# A nanobody against the helices of a DUF86 protein

The target, a DUF86 domain-containing protein from Methanosarcinales: MTQKDRYLSKFERFIREEEFILTHRIEDEVTERALLYALEVAIEISMDIIAMKIRDMGLKVEDDATNIERITREGILSTSEADFLRQMNGVRNFIVHRYNHLDMDIINEALSRIDELKGIIVKIAEY

The starting nanobody: QVQLQESGGGLVQAGGSLRLSCAASGSISIILYMGWYRQAPGKQRELVAHSTSSGATTYADSVKGRFTISRDNAKNTVYLQMNSLKPEDTAVYYCNALIFTDEGLIREYWGQGTQVTVSS

Predicted starting complex, target first:
Amino acid sequence: MTQKDRYLSKFERFIREEEFILTHRIEDEVTERALLYALEVAIEISMDIIAMKIRDMGLKVEDDATNIERITREGILSTSEADFLRQMNGVRNFIVHRYNHLDMDIINEALSRIDELKGIIVKIAEY
Amino acid sequence: QVQLQESGGGLVQAGGSLRLSCAASGSISIILYMGWYRQAPGKQRELVAHSTSSGATTYADSVKGRFTISRDNAKNTVYLQMNSLKPEDTAVYYCNALIFTDEGLIREYWGQGTQVTVSS
């Protein structure tokens, strides 16, 4: 898979998960599980794209939190965009690890902002 | 280079219809999505509708049932049929596309915008 194909396949998957999120609502356990999964995958893809951009710039790829900090330091993102990414990564981590009872207000807010997340990963890929 | 060209805006009375079109030209390998955002004075730009390469469509809640997006893949053109227009639909409508270019780059493109004004 070429470098170009890696970005394309990531974006194709993100758009599919985003379409699912934008066309569904949490109404029962089935839709809840499906939307949590779609949100988790969309956020994971976003972190992958950040890591891919850092690698393409010849920089060391680290954990997600460090990668967000590094791409912000390079001037690619504003501080508010970086804060948003940290919030979304925090949401993904709660879903994956289930350390605490999920706060559905936070989940629903994250779902509602999926198009903003799309805009940020496009900005990163364009750099 | 890729360019987006919108057409079809204008002034219309409430309850009326308009059809917007947007054609993409240039070094295009795959159009990942095409669609429209709109921006009313003093407001943030908001998604109106997208059509993806798979044919899936997404609409803002405020336009569902009134607006229909469609694509002509042979012409790299997307259409927005806007029916039952309301004064609240008044905005500059921007064509938007995410494109995988012939050079293998992912790029987002925006049109110049076309004014839609709905009078009461």
């Amino acid at each position: 898979m070429t470098q170009k194909d890696r970005y394309l396949s990531k974006f194709e998957r993100f758009i599919r998960e985003e379409e699912f999120i934008l066309t569904h609502r949490i109404e029962d356990e089935v839709t809840e599980r499906a939307l949590l999964y779609a949100l988790e995958v969309a956020i994971e893809i976003s972190m992958d794209i950040i890591a891919m951009k850092i690698r393409d710039m010849g920089l060391k790829v680290e954990d997600d939190a460090t990668n967000i900090e590094r791409i912000t330091r390079e001037g690619i993102l504003s501080t508010s965009e970086a804060d948003f990414l940290r919030q979304m990564n925090g949401v993904r981590n709660f879903i994956v690890h289930r350390y605490n009872h999920l706060d559905m207000d936070i989940i629903n807010e994250a779902l509602s902002r999926i198009d903003e997340l799309k805009g940020i990963i496009v900005k990163i890929a364009e750099y | 280079q890729v360019q987006l060209q919108e057409s079809g805006g204008g002034l219309v009375q409430a309850g009326g219809s308009l059809r917007l079109s947007c054609a993409a030209s240039g070094s295009i390998s795959i159009i990942l999505y095409m669609g429209w955002y709109r921006q009313a004075p003093g407001k943030q730009r908001e998604l109106v509708a997208h059509s993806t390469s798979s044919g899936a469509t997404t609409y803002a809640d405020s336009v569902k049932g009134r607006f229909t997006i469609s694509r002509d893949n042979a012409k790299n053109t997307v259409y927005l049929q806007m029916n039952s227009l309301k004064p609240e639909d008044t905005a500059v409508y921007y064509c938007n596309a995410l494109i995988f270019t012939d050079e293998g780059l992912i790029r987002e493109y925006w049109g110049q915008g076309t004014q839609v004004t709905v009078s009461s």

The site is helical, with hydrophobic target residues L8, F11, I15, L22 and V122 among charged ones such as K4, E19, K118 and E126. Numbering is sequential along each chain, without an antibody scheme. All structures and effects on binding here are computed, not measured. Each variant makes substitutions in the template, the best nanobody so far, and is compared with it.

## CDR1 and CDR2 around target I15

As a result of T to R at position 52, predicted affinity increases. The CDR2 threonine packs on target I15. Arginine keeps that contact, reaches target R16 and E19, and forms a salt bridge with E19, which probably outweighs the like charge of R16. The pose shifts too, bringing binder H50 onto target E19. R52 joins the template.

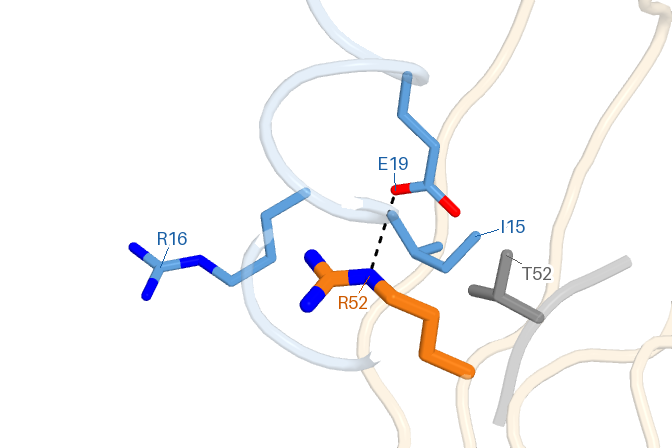
T to R at position 52 beside target I15, R16 and E19, with the old side chain gray, the new one orange and target residues blue. Here and below, any dashes link polar atoms that lie close in one sampled model; only those that persist from model to model count as bonds in the text.

For the variant with Y to V at position 33, we'd expect stronger binding than the template's. Valine gives up tyrosine's hydrogen bond to target K118 but still packs on target I15, so a compact hydrophobic group may fit this CDR1 position better. V33 is carried forward.

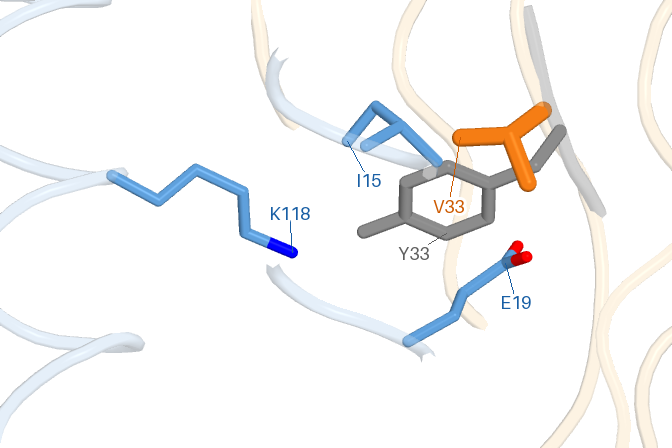
Y to V at position 33, with target I15, E19 and K118.

## The hydrophobic patch and its borders

The variant with I to N at position 106 should bind far less tightly than the template. This CDR3 isoleucine lies against target F11 and A125, while asparagine retains only F11. A polar amide is probably a poor partner for this nonpolar surface, and I106 stays.

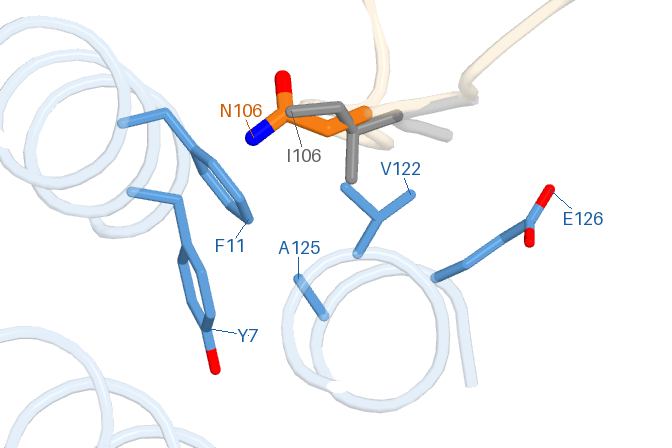
I to N at position 106, near target F11, V122 and A125.

The model says that L to W at position 32, with T to I at position 58, greatly weakens the interface. In the template, L32 packs on target L8 and T58 hydrogen bonds to target E19. The variant has no reliable placement. Tryptophan's bulk or the missing hydroxyl could be responsible, and neither substitution is kept.

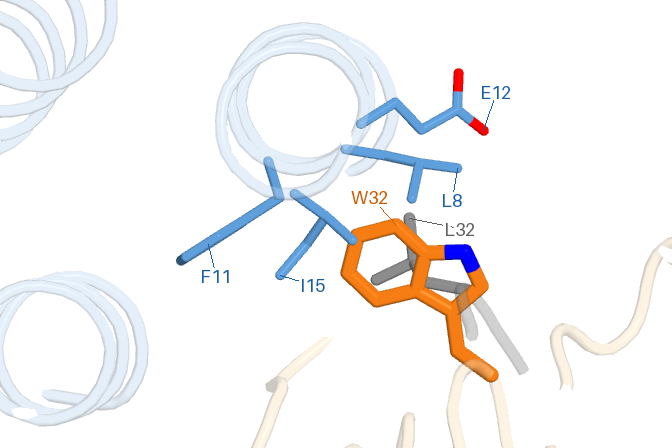
L to W at position 32, with target L8, F11, E12 and I15.

If I to M at position 30 and Y to N at position 59 go ahead, the template is predicted to remain the better binder. Residue 30 still rests on target L8, and residue 59 still only grazes target T23, so the contacts leave the decline unexplained.

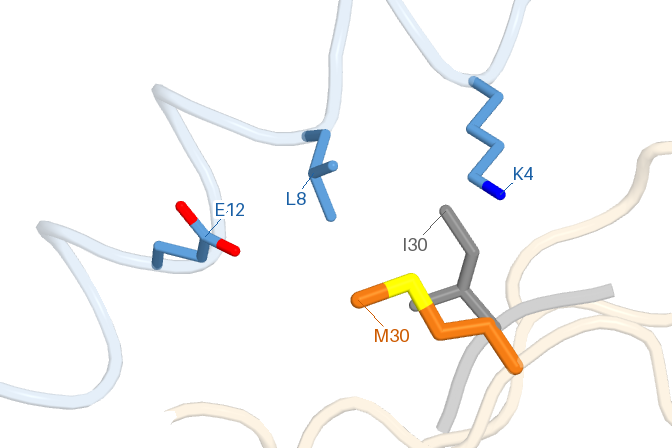
I to M at position 30, near target K4, L8 and E12.

With F to Y at position 100, predicted affinity holds. Either CDR3 ring packs on target K4 and L8, although binder I30 loses touch with L8 in the variant. The added hydroxyl brings no evident benefit, and the template keeps F100.

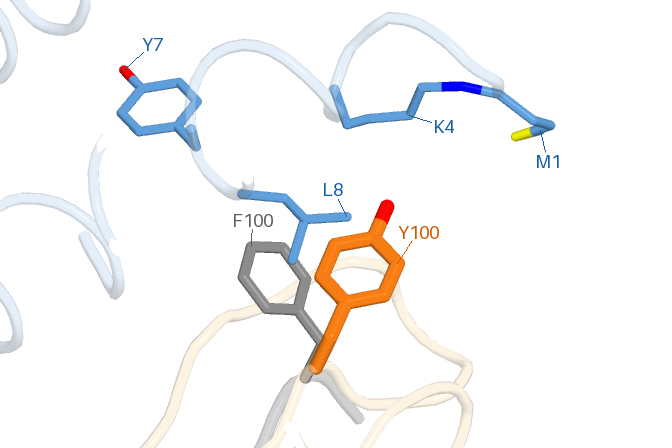
F to Y at position 100, with target K4, Y7 and L8.

For L to R at position 32, we'd expect much weaker binding. Leucine sits against target L8, whereas with arginine the model cannot settle on a pose. This single substitution suggests that a long, charged side chain is unsuited to the hydrophobic patch.

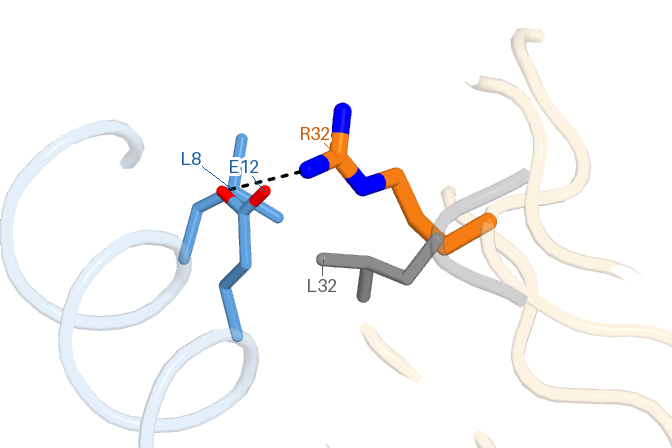
L to R at position 32, beside target L8 and E12.

## The flanks at target E19 and E126

The variant with V to L at position 33, T to K at position 58 and L to W at position 105 should bind far less tightly. The original residues respectively pack on target I15, hydrogen bond to E19 and brush E126. All three grow, so crowding is plausible, but with no dependable pose we cannot single one out.

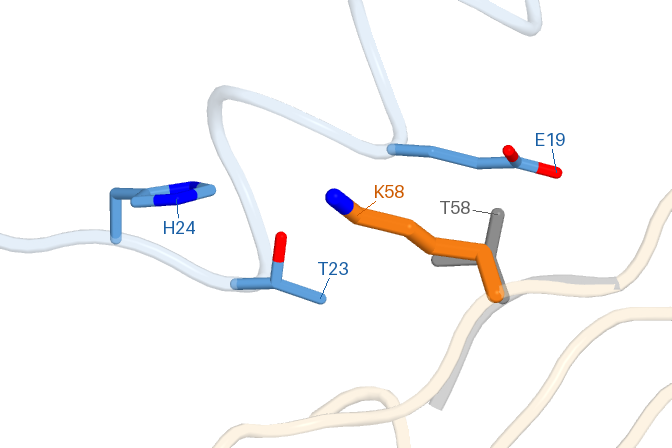
T to K at position 58, with target E19, T23 and H24.

The model says that A to T at position 56 leaves the interface about as strong. Neither residue makes a lasting target contact, which probably explains the tolerance. A56 stays.

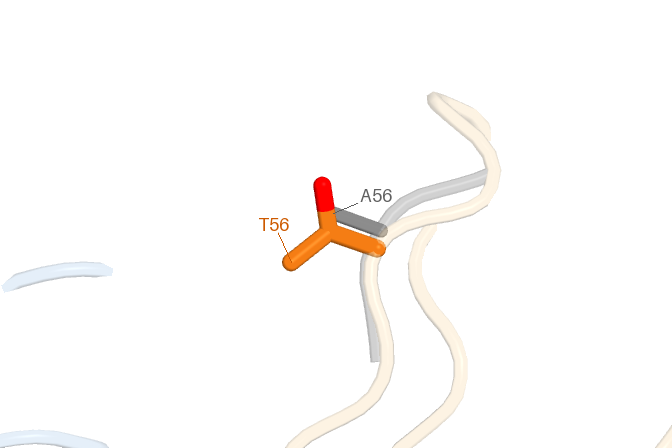
A to T at position 56, with no target residue close enough to draw.

If R to P at position 107 goes ahead, the template is expected to be the better binder by far. Both residues pack on target E126, and the variant even gains contacts elsewhere, so the contacts do not explain the loss. Proline restricts the backbone and lacks an amide hydrogen, which may disturb CDR3.

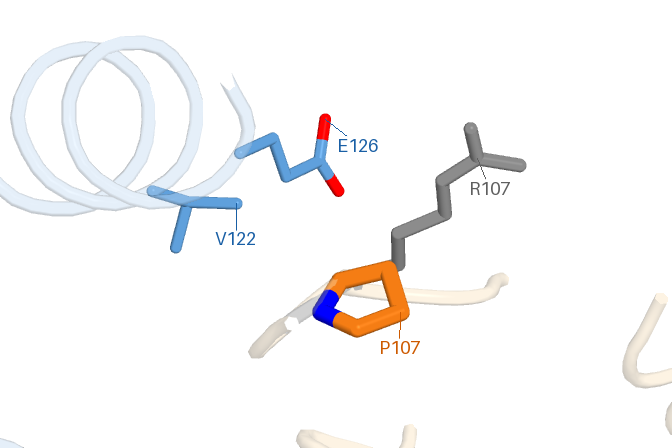
R to P at position 107, near target V122 and E126.

As a result of S to T at position 29, L to V at position 98 and R to D at position 107, predicted affinity falls sharply. In the template these positions hydrogen bond to target K4, pack on I15 and pack on E126, respectively. The variant cannot be placed with confidence. Aspartate may repel E126 and valine may fall short of I15, but neither is tested alone.

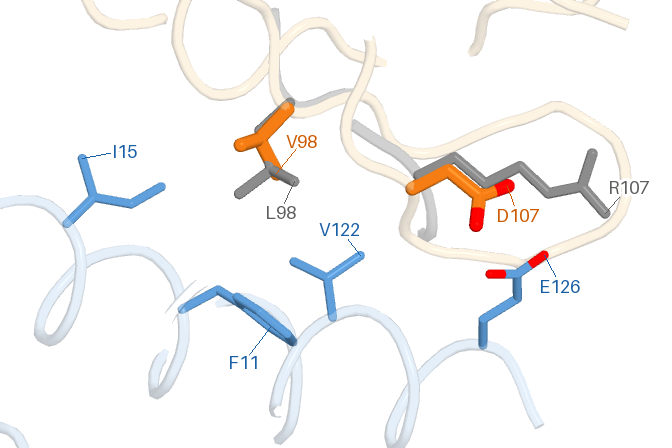
L to V at position 98 and R to D at position 107, with target F11, I15, V122 and E126.

For L to T at position 105 with R to L at position 107, we'd expect binding on par with the template's. Residue 105 goes from grazing target E126 to packing on it, and leucine packs there as arginine did. A positive charge at 107 thus seems dispensable, at least in this pairing. The template is unchanged.

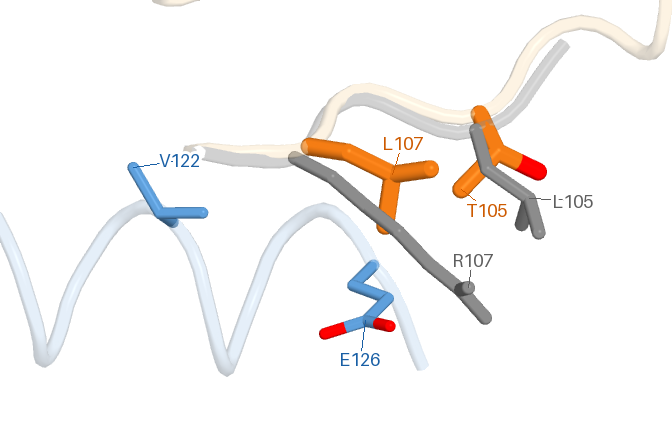
L to T at position 105 and R to L at position 107, beside target V122 and E126.

## Across the helical face, from target K4 to T23

The variant with G to N at position 104, I to V at position 106 and E to Q at position 108 should bind more tightly. N104 reaches target K4, where glycine had no steady contact. V106 preserves the nonpolar packing on target F11 and A125, and Q108 trades a salt bridge with target K118 for a hydrogen bond. Elsewhere, binder Y37 gains a hydrogen bond to K118, and binder L98 adds packing on target F11 and V122. The credit cannot be divided, and all three enter the template.

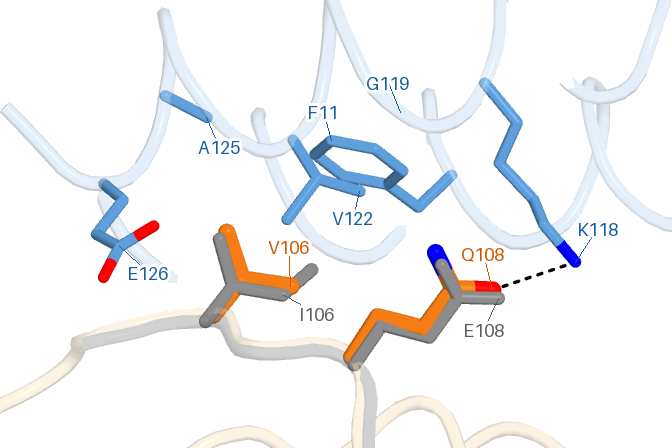
I to V at position 106 and E to Q at position 108, with target F11, K118, V122 and A125.

The model says that H to N at position 50, with N to R at position 104, strengthens the interface. Like histidine, the smaller N50 packs on target E19 and hydrogen bonds to it. Residue 104 loses its contact with target K4, and binder R52 stops packing on the like-charged target R16. That relief might help, though the contacts offer no clear cause. Both substitutions are carried forward.

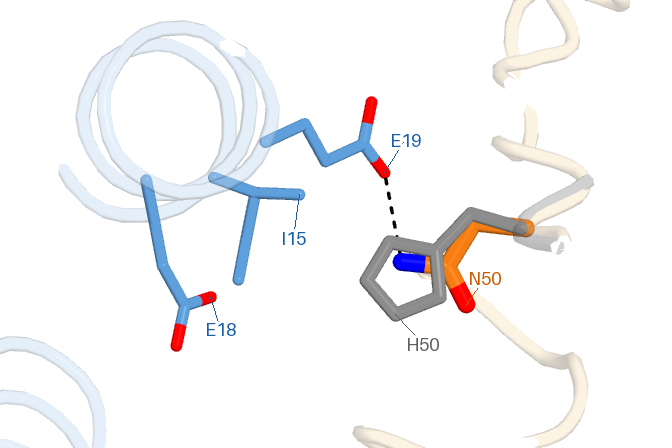
H to N at position 50, near target I15, E18 and E19.

If L to G at position 32 and T to H at position 101 go ahead, the template is predicted to bind better. L32 now covers target L8, F11 and E12, while glycine only skims L8 and E12. H101 just brushes target K4, where threonine had no stable contact. Lost packing at 32 is the likely cost, though the pair is not separated.

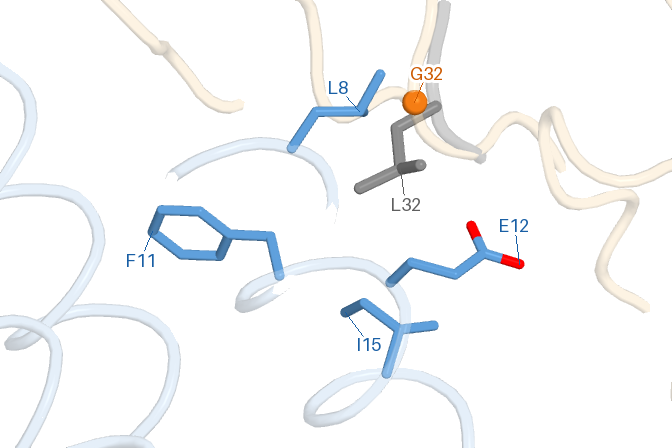
L to G at position 32, with target L8, F11, E12 and I15.

With T to H at position 58, predicted affinity drops steeply. Threonine packs on target E19 and hydrogen bonds to it. Histidine still packs there, but bonds to the E19 backbone and to target T23, so added contacts need not help. Every variant replacing T58 fares badly, suggesting that its small size and hydroxyl suit this spot.

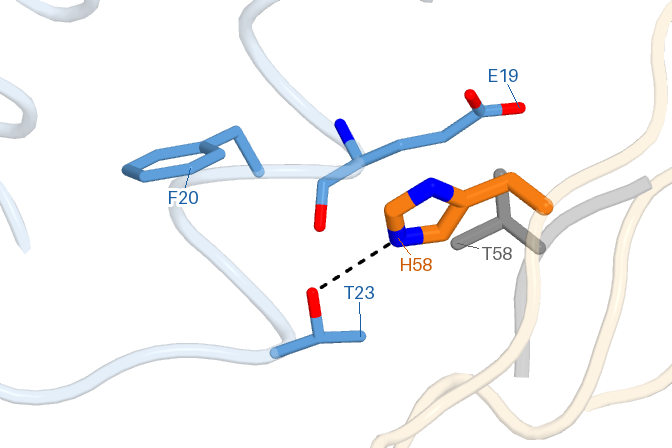
T to H at position 58, beside target E19, F20 and T23.

For I to R at position 30, R to S at position 52 and F to Y at position 100, we'd expect weaker binding. The pose shifts, and R30 exchanges packing on target L8 for a salt bridge with target E12. S52 hydrogen bonds to target E19 but gives up the salt bridge and the packing on I15. Y100 keeps target L8 and bonds to D5, losing K4 and Y7. Since tyrosine alone was tolerated on an earlier template, suspicion falls mainly on the other two. None is kept.

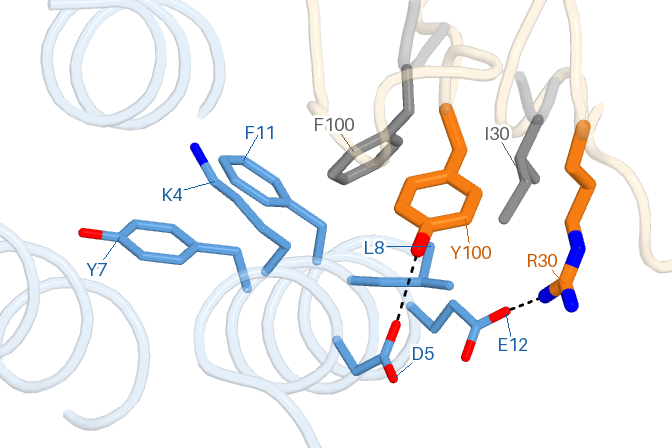
I to R at position 30 and F to Y at position 100, with target K4, D5, Y7, L8 and E12.

## What the target asks of a binder

The best design overall carries V33, N50, R52, R104, V106 and Q108. It is predicted to bind far better than the starting nanobody, with a confidently modelled interface.

Its sequence: QVQLQESGGGLVQAGGSLRLSCAASGSISIILVMGWYRQAPGKQRELVANSRSSGATTYADSVKGRFTISRDNAKNTVYLQMNSLKPEDTAVYYCNALIFTDERLVRQYWGQGTQVTVSS

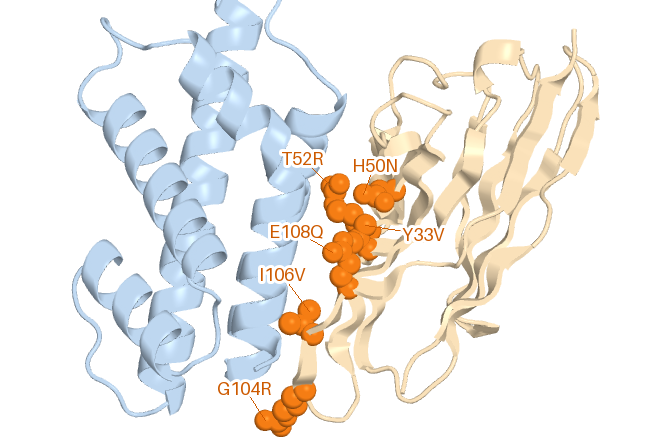
The final complex, with the target pale blue, the binder pale orange and side chains that differ from the start as orange spheres.

The predictions favor hydrophobic cover for target L8, F11, I15, V122 and A125. The binder supplies it with leucine at 32 and 98, isoleucine at 30, an aromatic ring at 100, and compact nonpolar residues at 33 and 106.

Around that patch, the predictions favor polar partners. Binder R52 forms a salt bridge with target E19 while packing on I15, and binder N50 and T58 add hydrogen bonds to E19. Binder Y37 and Q108 hydrogen bond to target K118. Positions 56 and 105 appear more forgiving.

The predictions argue against arginine at 32, asparagine at 106, histidine at 58 and proline at 107. Less certainly, because they appear only in combinations, they also disfavor tryptophan or glycine at 32, other large residues at 58, serine at 52, and aspartate at 107 facing target E126.